# Mutating a minibinder against an HNH nuclease domain-containing protein

Target, an HNH nuclease domain-containing protein (possibly one domain of it): MKNRVVEIDDNVVALEIIYKGTRLLCYIDKVDLPKAALIRGTWHINRNTSGHIDGVKTKIQINKVRKQIWLHNLIFEKSNPENVVDHIDHNTLNNVRNNLREVSKEQNAQNVSITLNSTTKCRNITIEDGKYRVRIGGHSFGRYNTLEEAQEVVRRERKNIFPLSSELDNKITI

Starting minibinder: MTEEELEDLDAVILILFVDLKNNPEEVAKQYHEMKEEFKDHPEFEERFKKKRKQYGYGDVKFPN

The predicted pose of the binder on its target:
């Protein structure tokens, strides 16, 4: 592991992460340092498409093979691979064990209002951060404040892309 | 493979057993995927077998 290690207290260390000239500290329990040190390379932040830090990860390339490793998964050791390791304080740089919990994908989604696609089976609409995202054929058509706005966008954009299918969907209703 | 590549391979294998210690079906799935990925590298089978014996399911504690 090439990251600088910073001692925080008797039980906690930080991995130094440099991102675009900014020093970030990733906190782990001191007892987990041997796990983090299994890699030869560097732990990095990962930013999602919204620009949020969704975790600390590394990539290992062996010839043509690329493996991606998430620090919080390595530390927590999930009991079920279908579950998600969640950061209790919502700070993905805080990887001490007391800040990590294993949750189901359903429990993780339940922290948002009941999604329409789980309740009504409405295709192409998902709930993200209390808003309605429209996706058709893997393409995003934006996020909307109300379901009615999102449904109108789906009707409009499906009509342009799949004119016959959109009409059948309307006729088959309910 | 280079010594660095072998060290990385050992790390990936060890991390697989750490991450999935409670999930033997997923370890078996990952093993078969890696076997195909490393089919031209006979070192994989020996190193995987060694790590499995050392850190196998339910019977072997992972090191700190």
């Amino acid at each position: 592991m090439k990251n600088r290690v910073v001692e925080i207290d008797d039980n906690v260390v930080a991995l130094e992460i440099i991102y675009k000239g900014t020093r970030l500290l990733c906190y782990i329990d001191k007892v987990d340092l041997p796990k983090a040190a299994l890699i030869r390379g560097t732990w990095h932040i990962n930013r999602n498409t919204s620009g949020h830090i969704d975790g600390v990860k590394t990539k290992i390339q062996i010839n043509k093979v690329r493996k991606q490793i998430w620090l919080h998964n390595l530390i927590f050791e999930k009991s079920n691979p279908e579950n998600v390791v969640d950061h209790i304080d919502h700070n993905t740089l805080n990887n001490v064990r007391n800040n990590l919990r294993e949750v189901s994908k359903e429990q993780n989604a339940q922290n948002v209002s009941i999604t329409l696609n789980s309740t009504t089976k409405c295709r192409n609409i998902t709930i993200e951060d209390g808003k309605y995202r429209v996706r058709i054929g893997g393409h995003s058509f934006g996020r909307y404040n109300t379901l009615e706005e999102a449904q109108e966008v789906v009707r409009r954009e499906r009509k342009n892309i799949f004119p016959l299918s959109s009409e059948l969907d309307n006729k088959i209703t309910i | 493979m280079t010594e660095e590549e072998l060290e990385d391979l050992d790390a990936v294998i060890l991390i697989l057993f750490v991450d999935l210690k409670n999930n033997p079906e997923e370890v078996a799935k990952q093993y078969h995927e890696m076997k195909e990925e490393f089919k031209d590298h006979p070192e994989f089978e020996e190193r995987f077998k060694k790590k499995r014996k050392q850190y196998g399911y339910g019977d072997v504690k992972f090191p700190n």

All structures and outcomes here come from computed predictions, and no affinity has been measured.

## Trial 1: V18I

V18I is predicted to be beneficial. In the binder's first helix, Val18 rests against the target's Leu74 and Glu77, and isoleucine keeps the same partners. Its extra carbon probably fills the space a little more completely. This variant becomes the template, the best design so far, on which further mutations are made.

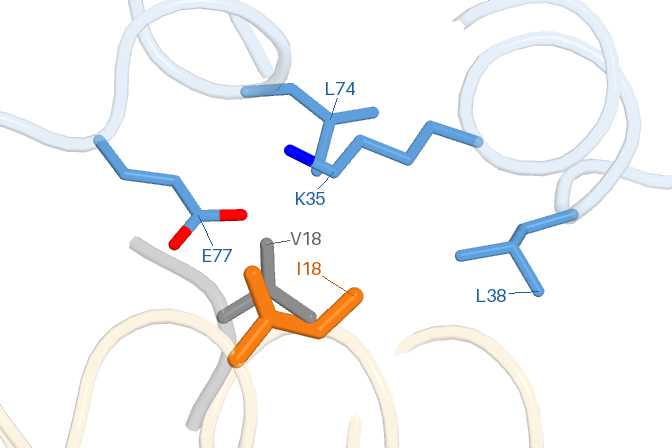
V18I near the target's Leu74 and Glu77, with the old side chain gray, the new one orange and target residues blue. These views use one predicted model apiece and draw its polar contacts as dashes; the description keeps to bonds found in a majority of the models.

## Trial 2: I15L, K21F and N22D

Combining I15L, K21F and N22D gives a much poorer predicted binder, with no reliable placement on the target. In the template, Ile15 lies against the target's Ile69 and Leu74, Lys21 forms a salt bridge with Glu77, and Asn22 hydrogen-bonds to the backbone of Glu77 and Lys78. Phenylalanine cannot form that salt bridge, and aspartate lacks asparagine's hydrogen-bond donor. Any of the three mutations could be responsible.

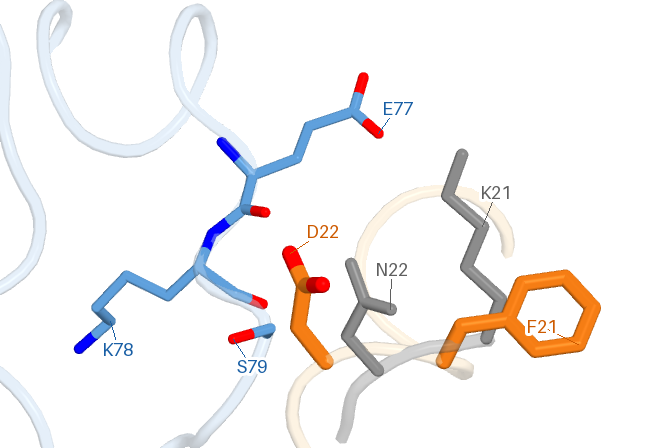
N22D and K21F beside the target's Glu77, Lys78 and Ser79.

## Trial 3: E4K, I18V and E37A

E4K, I18V and E37A together are predicted to be strongly deleterious. Lys4 stays against the target's Arg40, now bringing like charges together. The restored Val18 touches Glu77 but misses Leu74. In the second helix, Ala37 gives up glutamate's contact with the target's Val65 and its salt bridge to Lys67, making only a backbone hydrogen bond to Asn63. Poorer packing and poorer charge matching may both contribute.

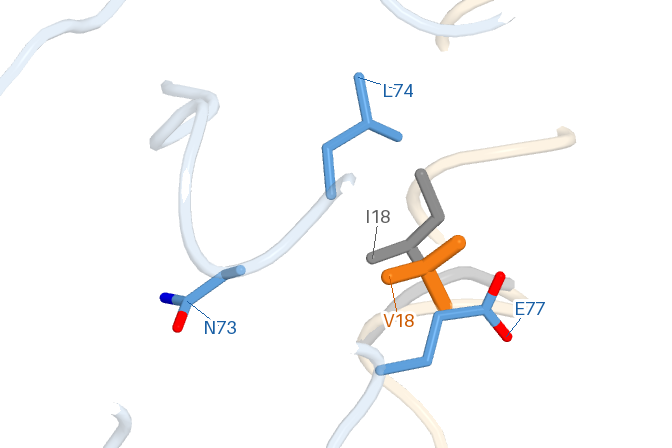
I18V with the target's Asn73, Leu74 and Glu77.

## Trial 4: K21S and Y55R

The pair K21S and Y55R is predicted to be neutral. Ser21 loses the salt bridge to the target's Glu77 and only grazes Lys78, while Arg55, at a loop position that had no stable contact, takes over the pairing with Glu77. The binder shifts: Ile18 reaches the target's Ile69, Asn22 reaches Pro81, and Leu14 leaves the target's Leu38. One salt bridge may simply compensate for the other. Neither mutation is kept.

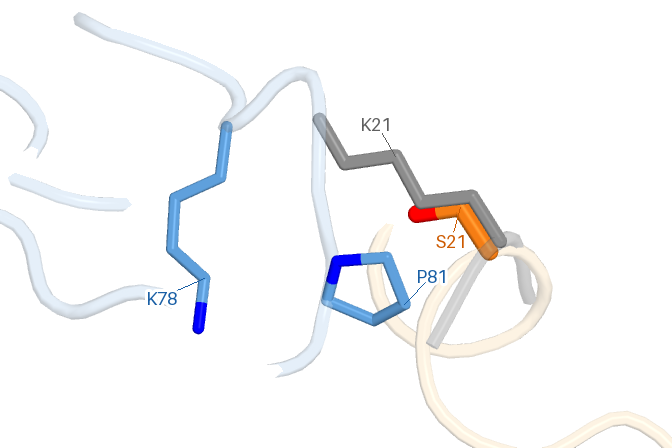
K21S near the target's Lys78 and Pro81.

## Trial 5: E7K and E25K

With E7K and E25K, the design is a poorer predicted binder. Glu7, in the first helix, lies against the target's Arg40. Lysine stays there and adds contact with the target's Leu38 and a hydrogen bond to the Ala37 backbone. Elsewhere, a few polar contacts appear, but the binder's Leu9, Leu14 and Glu37 lose packing. Position 25 has no lasting contact in either form, so a positive charge beside Arg40 is the likelier, though unisolated, cause.

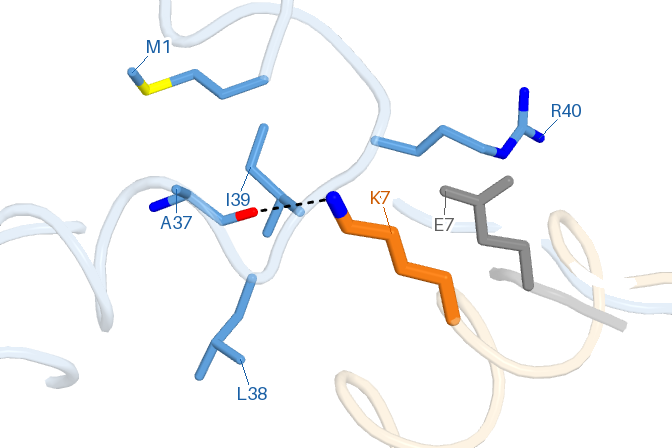
E7K beside the target's Ala37, Leu38 and Arg40.

## Trial 6: F38I and H41Q

F38I with H41Q is predicted to be highly deleterious, and the complex becomes uncertain. The binder's Phe38, in the second helix, covers the target's Ile62 and Val65, while His41 in the following loop brushes Asn63. Isoleucine is still hydrophobic, but its branch next to the backbone may suit this helical site poorly. The effect cannot be separated from that of Gln41.

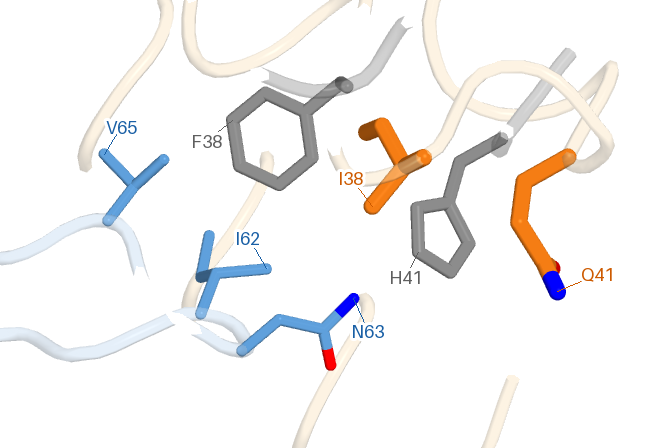
F38I and H41Q facing the target's Ile62, Asn63 and Val65.

## Trial 7: E37R

On its own, E37R makes a poorer predicted binder. Arg37 preserves the contact with the target's Val65 and gains hydrogen bonds involving backbone atoms at Asn63 and Lys64, but the salt bridge to Lys67 is gone. Those bonds apparently do not repay the cost of replacing an acid with a base on a lysine-rich stretch of the target.

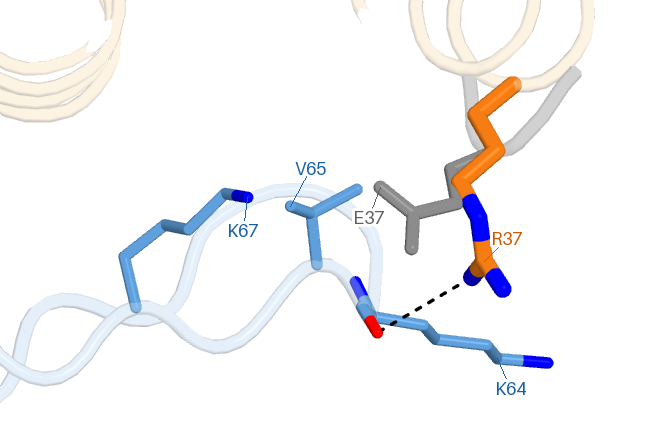
E37R with the target's Lys64, Val65 and Lys67.

## Trial 8: E7A, E37R and F38W

Predictions rate E7A, E37R and F38W as severely deleterious together, with no dependable binding mode. The variant removes the acids facing the target's Arg40 and Lys67 and puts a larger ring where Phe38 meets Ile62 and Val65. Since E37R alone does less harm, the alanine, the tryptophan or both probably add to the damage.

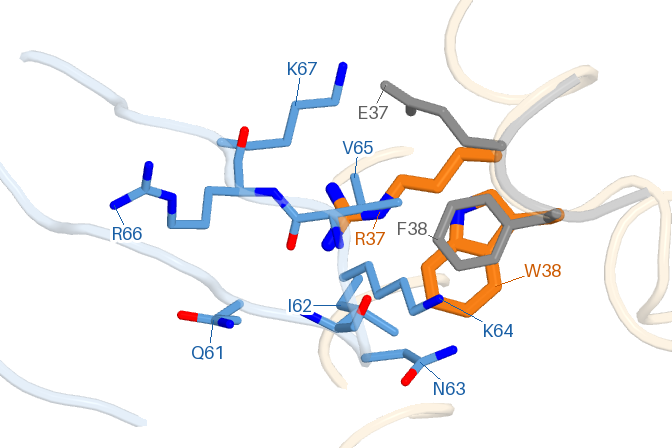
E37R and F38W along the target's Ile62, Val65 and Lys67.

## Trial 9: I15L

I15L alone yields a far poorer predicted binder. Ile15 spans the target's Ile69 and Leu74, whereas leucine reaches only Ile69. The two side chains have the same atoms and differ in where they branch, so this hydrophobic patch seems to select for shape. This mutation could account for much of the loss in trial 2.

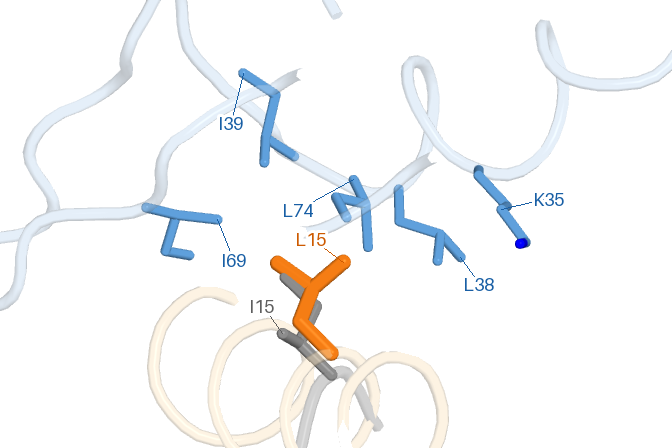
I15L near the target's Ile69 and Leu74.

## Trial 10: F38L and Y55R

Together, F38L and Y55R are predicted to be beneficial. The binder's new Leu38 keeps phenylalanine's contact with the target's Val65 but lets go of Ile62. Arg55 only skims the target's Leu38, without the salt bridge seen in trial 4. These contacts do not explain the gain, and neither mutation can be credited alone. Both join Ile18 in the template.

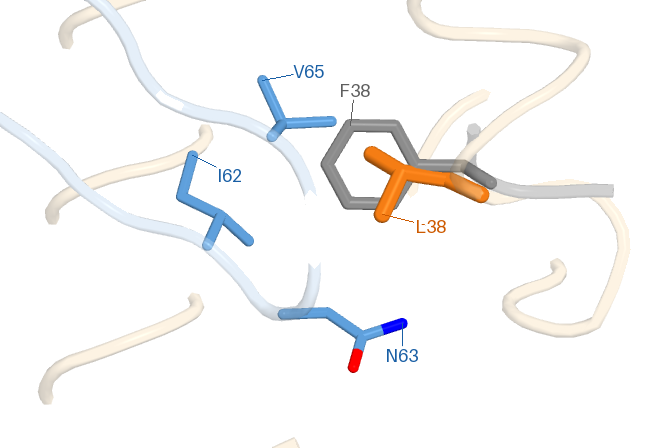
F38L opposite the target's Ile62, Asn63 and Val65.

## Trial 11: E7K

As a single mutation, E7K is predicted to be strongly deleterious. Lys7 still lies against the target's Arg40, but the binder moves and its Glu4 loses a salt bridge to that arginine. Glu7 itself makes no salt bridge in the template, yet reversing its charge appears to unsettle the acidic cluster around Arg40. This supports the suspicion from trial 5.

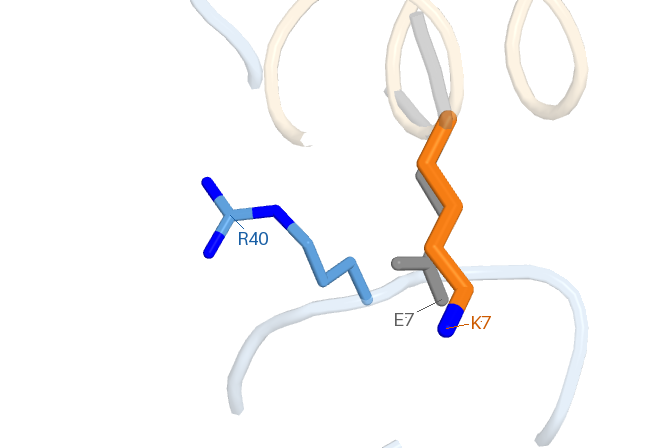
E7K next to the target's Arg40.

## Trial 12: N23V

N23V produces a much poorer predicted binder that cannot be placed with confidence. Asn23, in the loop after the first helix, hydrogen-bonds to the backbone of the target's Lys78 and touches Pro81. Valine's side chain cannot hydrogen-bond, and it tolerates fewer backbone conformations than asparagine, so it may distort the loop as well.

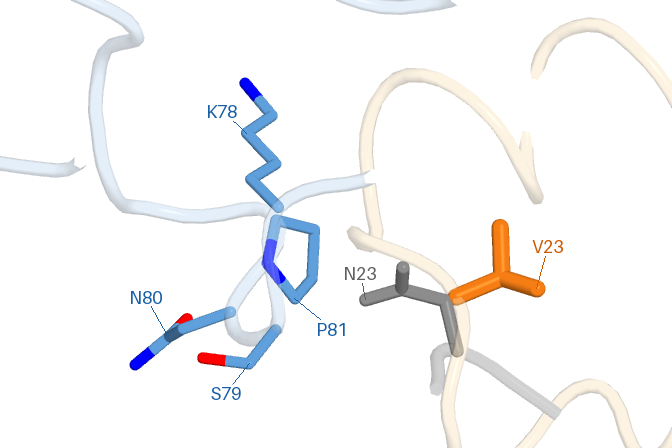
N23V beside the target's Lys78, Ser79 and Pro81.

## Trial 13: A11R, I15T and N23S

The combination of A11R, I15T and N23S is predicted to be very deleterious, leaving no trustworthy pose. Ala11 lightly touches the target's Leu38, Ile39 and Ile60, a hydrophobic setting that probably has little room for arginine. Thr15 brings a smaller, polar side chain to Ile69 and Leu74, and Ser23 shortens the residue that reaches the Lys78 backbone. Each is a plausible liability.

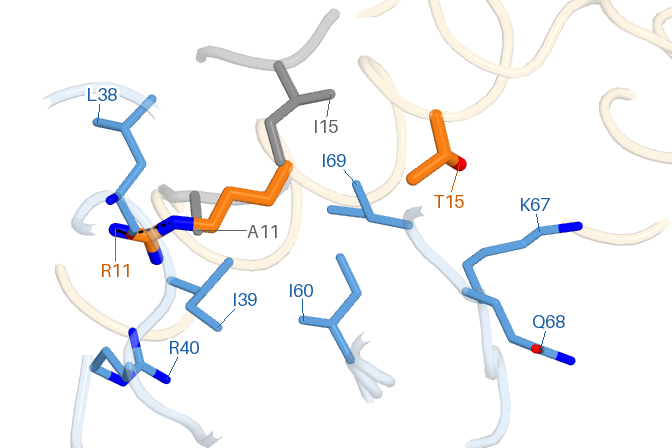
A11R and I15T among the target's Leu38, Ile39, Ile60 and Ile69.

## Trial 14: E7N, L9F and M34R

A far poorer predicted binder results from E7N, L9F and M34R, and its position on the target is unresolved. Asn7 removes a negative charge beside the target's Arg40, and Phe9 adds bulk where leucine meets Ile62. In the second helix, Met34 lies across the target's Val65 and Lys67, so arginine there could repel the lysine. The individual costs are unknown.

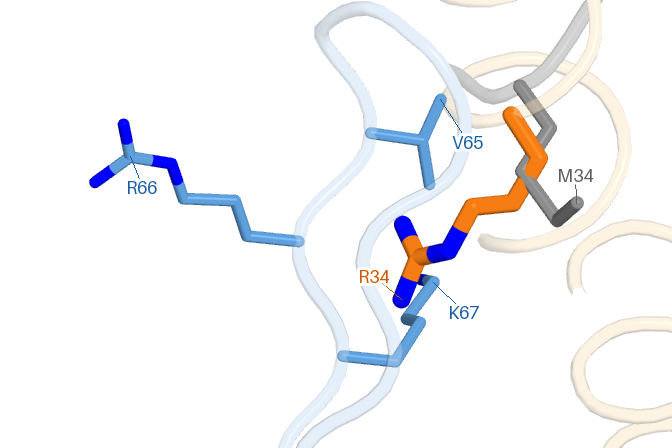
M34R facing the target's Val65, Arg66 and Lys67.

## Trial 15: N23D and Q54A

N23D with Q54A leaves predicted binding essentially unchanged. Asp23 keeps the contact with the target's Pro81 but loses the hydrogen bond to Lys78. The binder's Asn22 also loses its bond to the Glu77 backbone, while Lys21 gains a salt bridge to Glu77 and Glu37 touches Lys64. Position 54, in the third helix, stays out of the interface.

The hydrogen bond from position 23 is evidently dispensable here, which suggests that valine's problem in trial 12 is more one of shape or loop geometry. The template stays as it is.

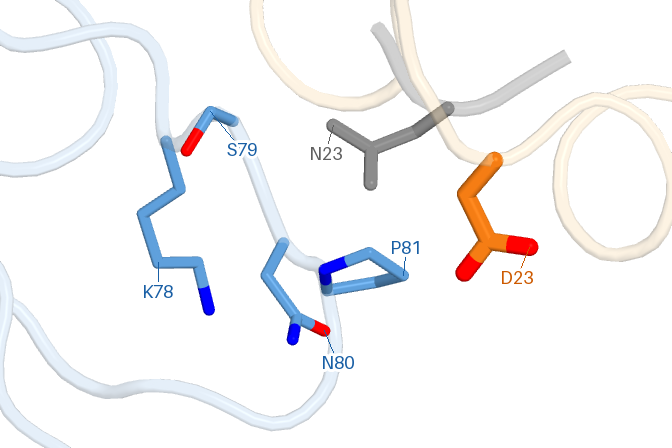
N23D near the target's Lys78 and Pro81.

## Trial 16: D8R and I18R

Introducing D8R and I18R is predicted to be heavily deleterious, and no convincing complex forms. Asp8 makes a salt bridge with the target's Arg40 and also touches Ile60 and Ile62, so arginine would turn an attraction into a repulsion. Ile18 lies against the target's Glu77. Arg18 might pair with that acid, but it replaces the compact hydrophobic side chain favored in trial 1. Either change could be costly.

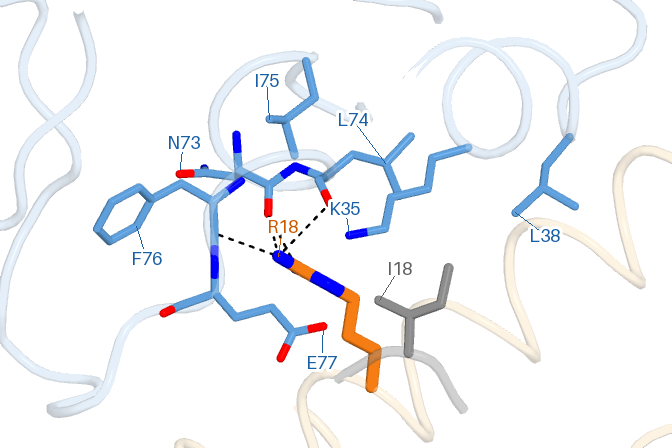
I18R with the target's Lys35, Leu74 and Glu77.

## Trial 17: K49Q

K49Q is predicted to be neutral. Position 49 sits in the binder's third helix, and neither lysine nor glutamine makes lasting contact with the target. Removing a positive charge this far from the interface seems to matter little, and the mutation is not retained.

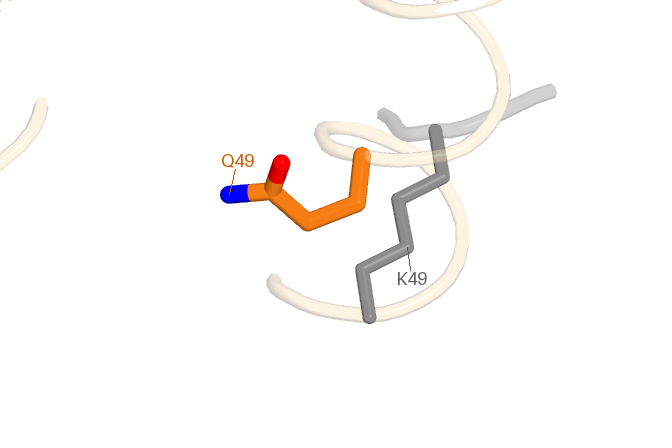
K49Q, with no target residue close enough to be drawn.

## Trial 18: E7K and L38F

Pairing E7K with L38F gives a poorer predicted binder. Lys7 again lies against the target's Arg40 and bonds to the Ala37 backbone, while the binder's Glu4 trades its salt bridge to Arg40 for a backbone hydrogen bond. The restored Phe38 touches the target's Ile62, Asn63 and Val65, but Leu9 and Val12 lose Ile62. The penalty is smaller than for E7K alone, so lysine is the likely cause and phenylalanine may even soften it.

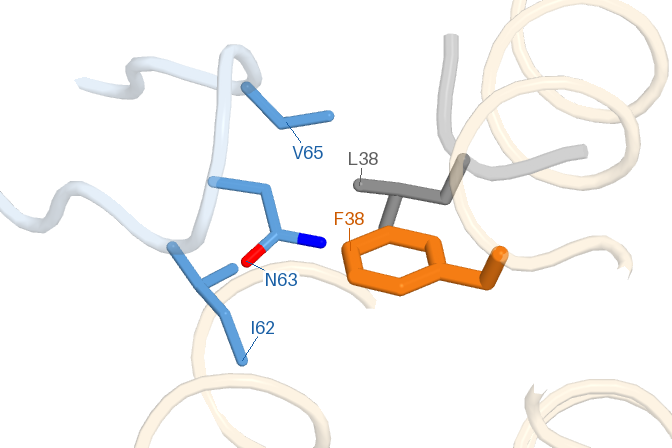
L38F against the target's Ile62, Asn63 and Val65.

## Trial 19: D19H, L20S and Q30E

D19H, L20S and Q30E together make a better predicted binder. Gln30, in the second helix, hydrogen-bonds to the target's Lys67, and glutamate now lies against that lysine and forms a salt bridge. His19 brushes the target's Asn73 and Leu74, where aspartate had no stable contact, and position 20 stays clear of the target. Ile18 also gains contact with the target's Lys35. The salt bridge is the most evident explanation, although it is not tested alone. All three mutations are kept.

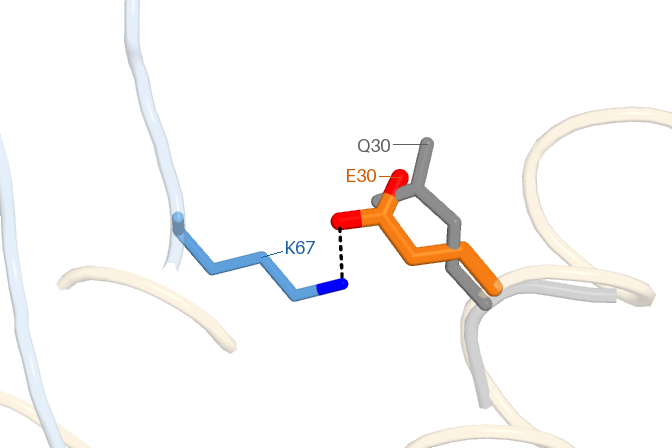
Q30E beside the target's Lys67.

## The resulting design

The best design overall comes from trial 19 and carries V18I, D19H, L20S, Q30E, F38L and Y55R. It is a far better predicted binder than the starting design, and its interface is modelled with confidence.

Final sequence: MTEEELEDLDAVILILFIHSKNNPEEVAKEYHEMKEELKDHPEFEERFKKKRKQRGYGDVKFPN

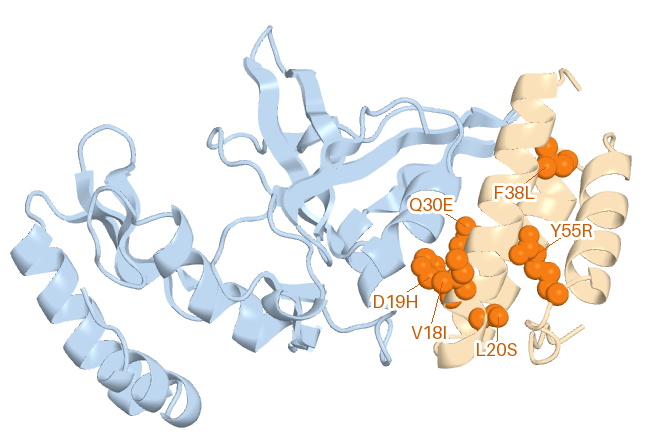
The whole final complex, with the target pale blue, the binder pale orange and side chains that differ from the start as orange spheres.

## What this target wants from a binder

The predictions favor closely fitting hydrophobic side chains along the binder's first helix. Leu9 and Val12 cover the target's Ile62, with Val12 also reaching Ile60, and Leu14 meets the target's Leu38. Ile15 spans Ile69 and Leu74, and Ile18 lies among Lys35, Leu74 and Glu77. Isoleucine is preferred over leucine at position 15 and over valine at 18. From the second helix, Met34 and the binder's Leu38 cover the target's Val65, though leucine's advantage over phenylalanine is not established.

Around this core, the predictions favor acids facing the target's basic residues: Glu4, Glu7 and Asp8 at Arg40, and Glu30 or Glu37 at Lys67. Polar residues line the edges, with Asn22 and Asn23 bonding to the target's Glu77 and Lys78 backbone, and His41 to Asn63. Position 23 also appears to accept aspartate.

The clearest things to avoid are lysine at binder position 7, leucine at 15, valine at 23 and arginine at 37, each predicted to be deleterious alone. Positive charges at 4, 8, 11, 18 and 34 are suspect too, but appear only in combinations. Changes at 49 and 54 in the third helix seem tolerated and offer no evident gain in predicted binding.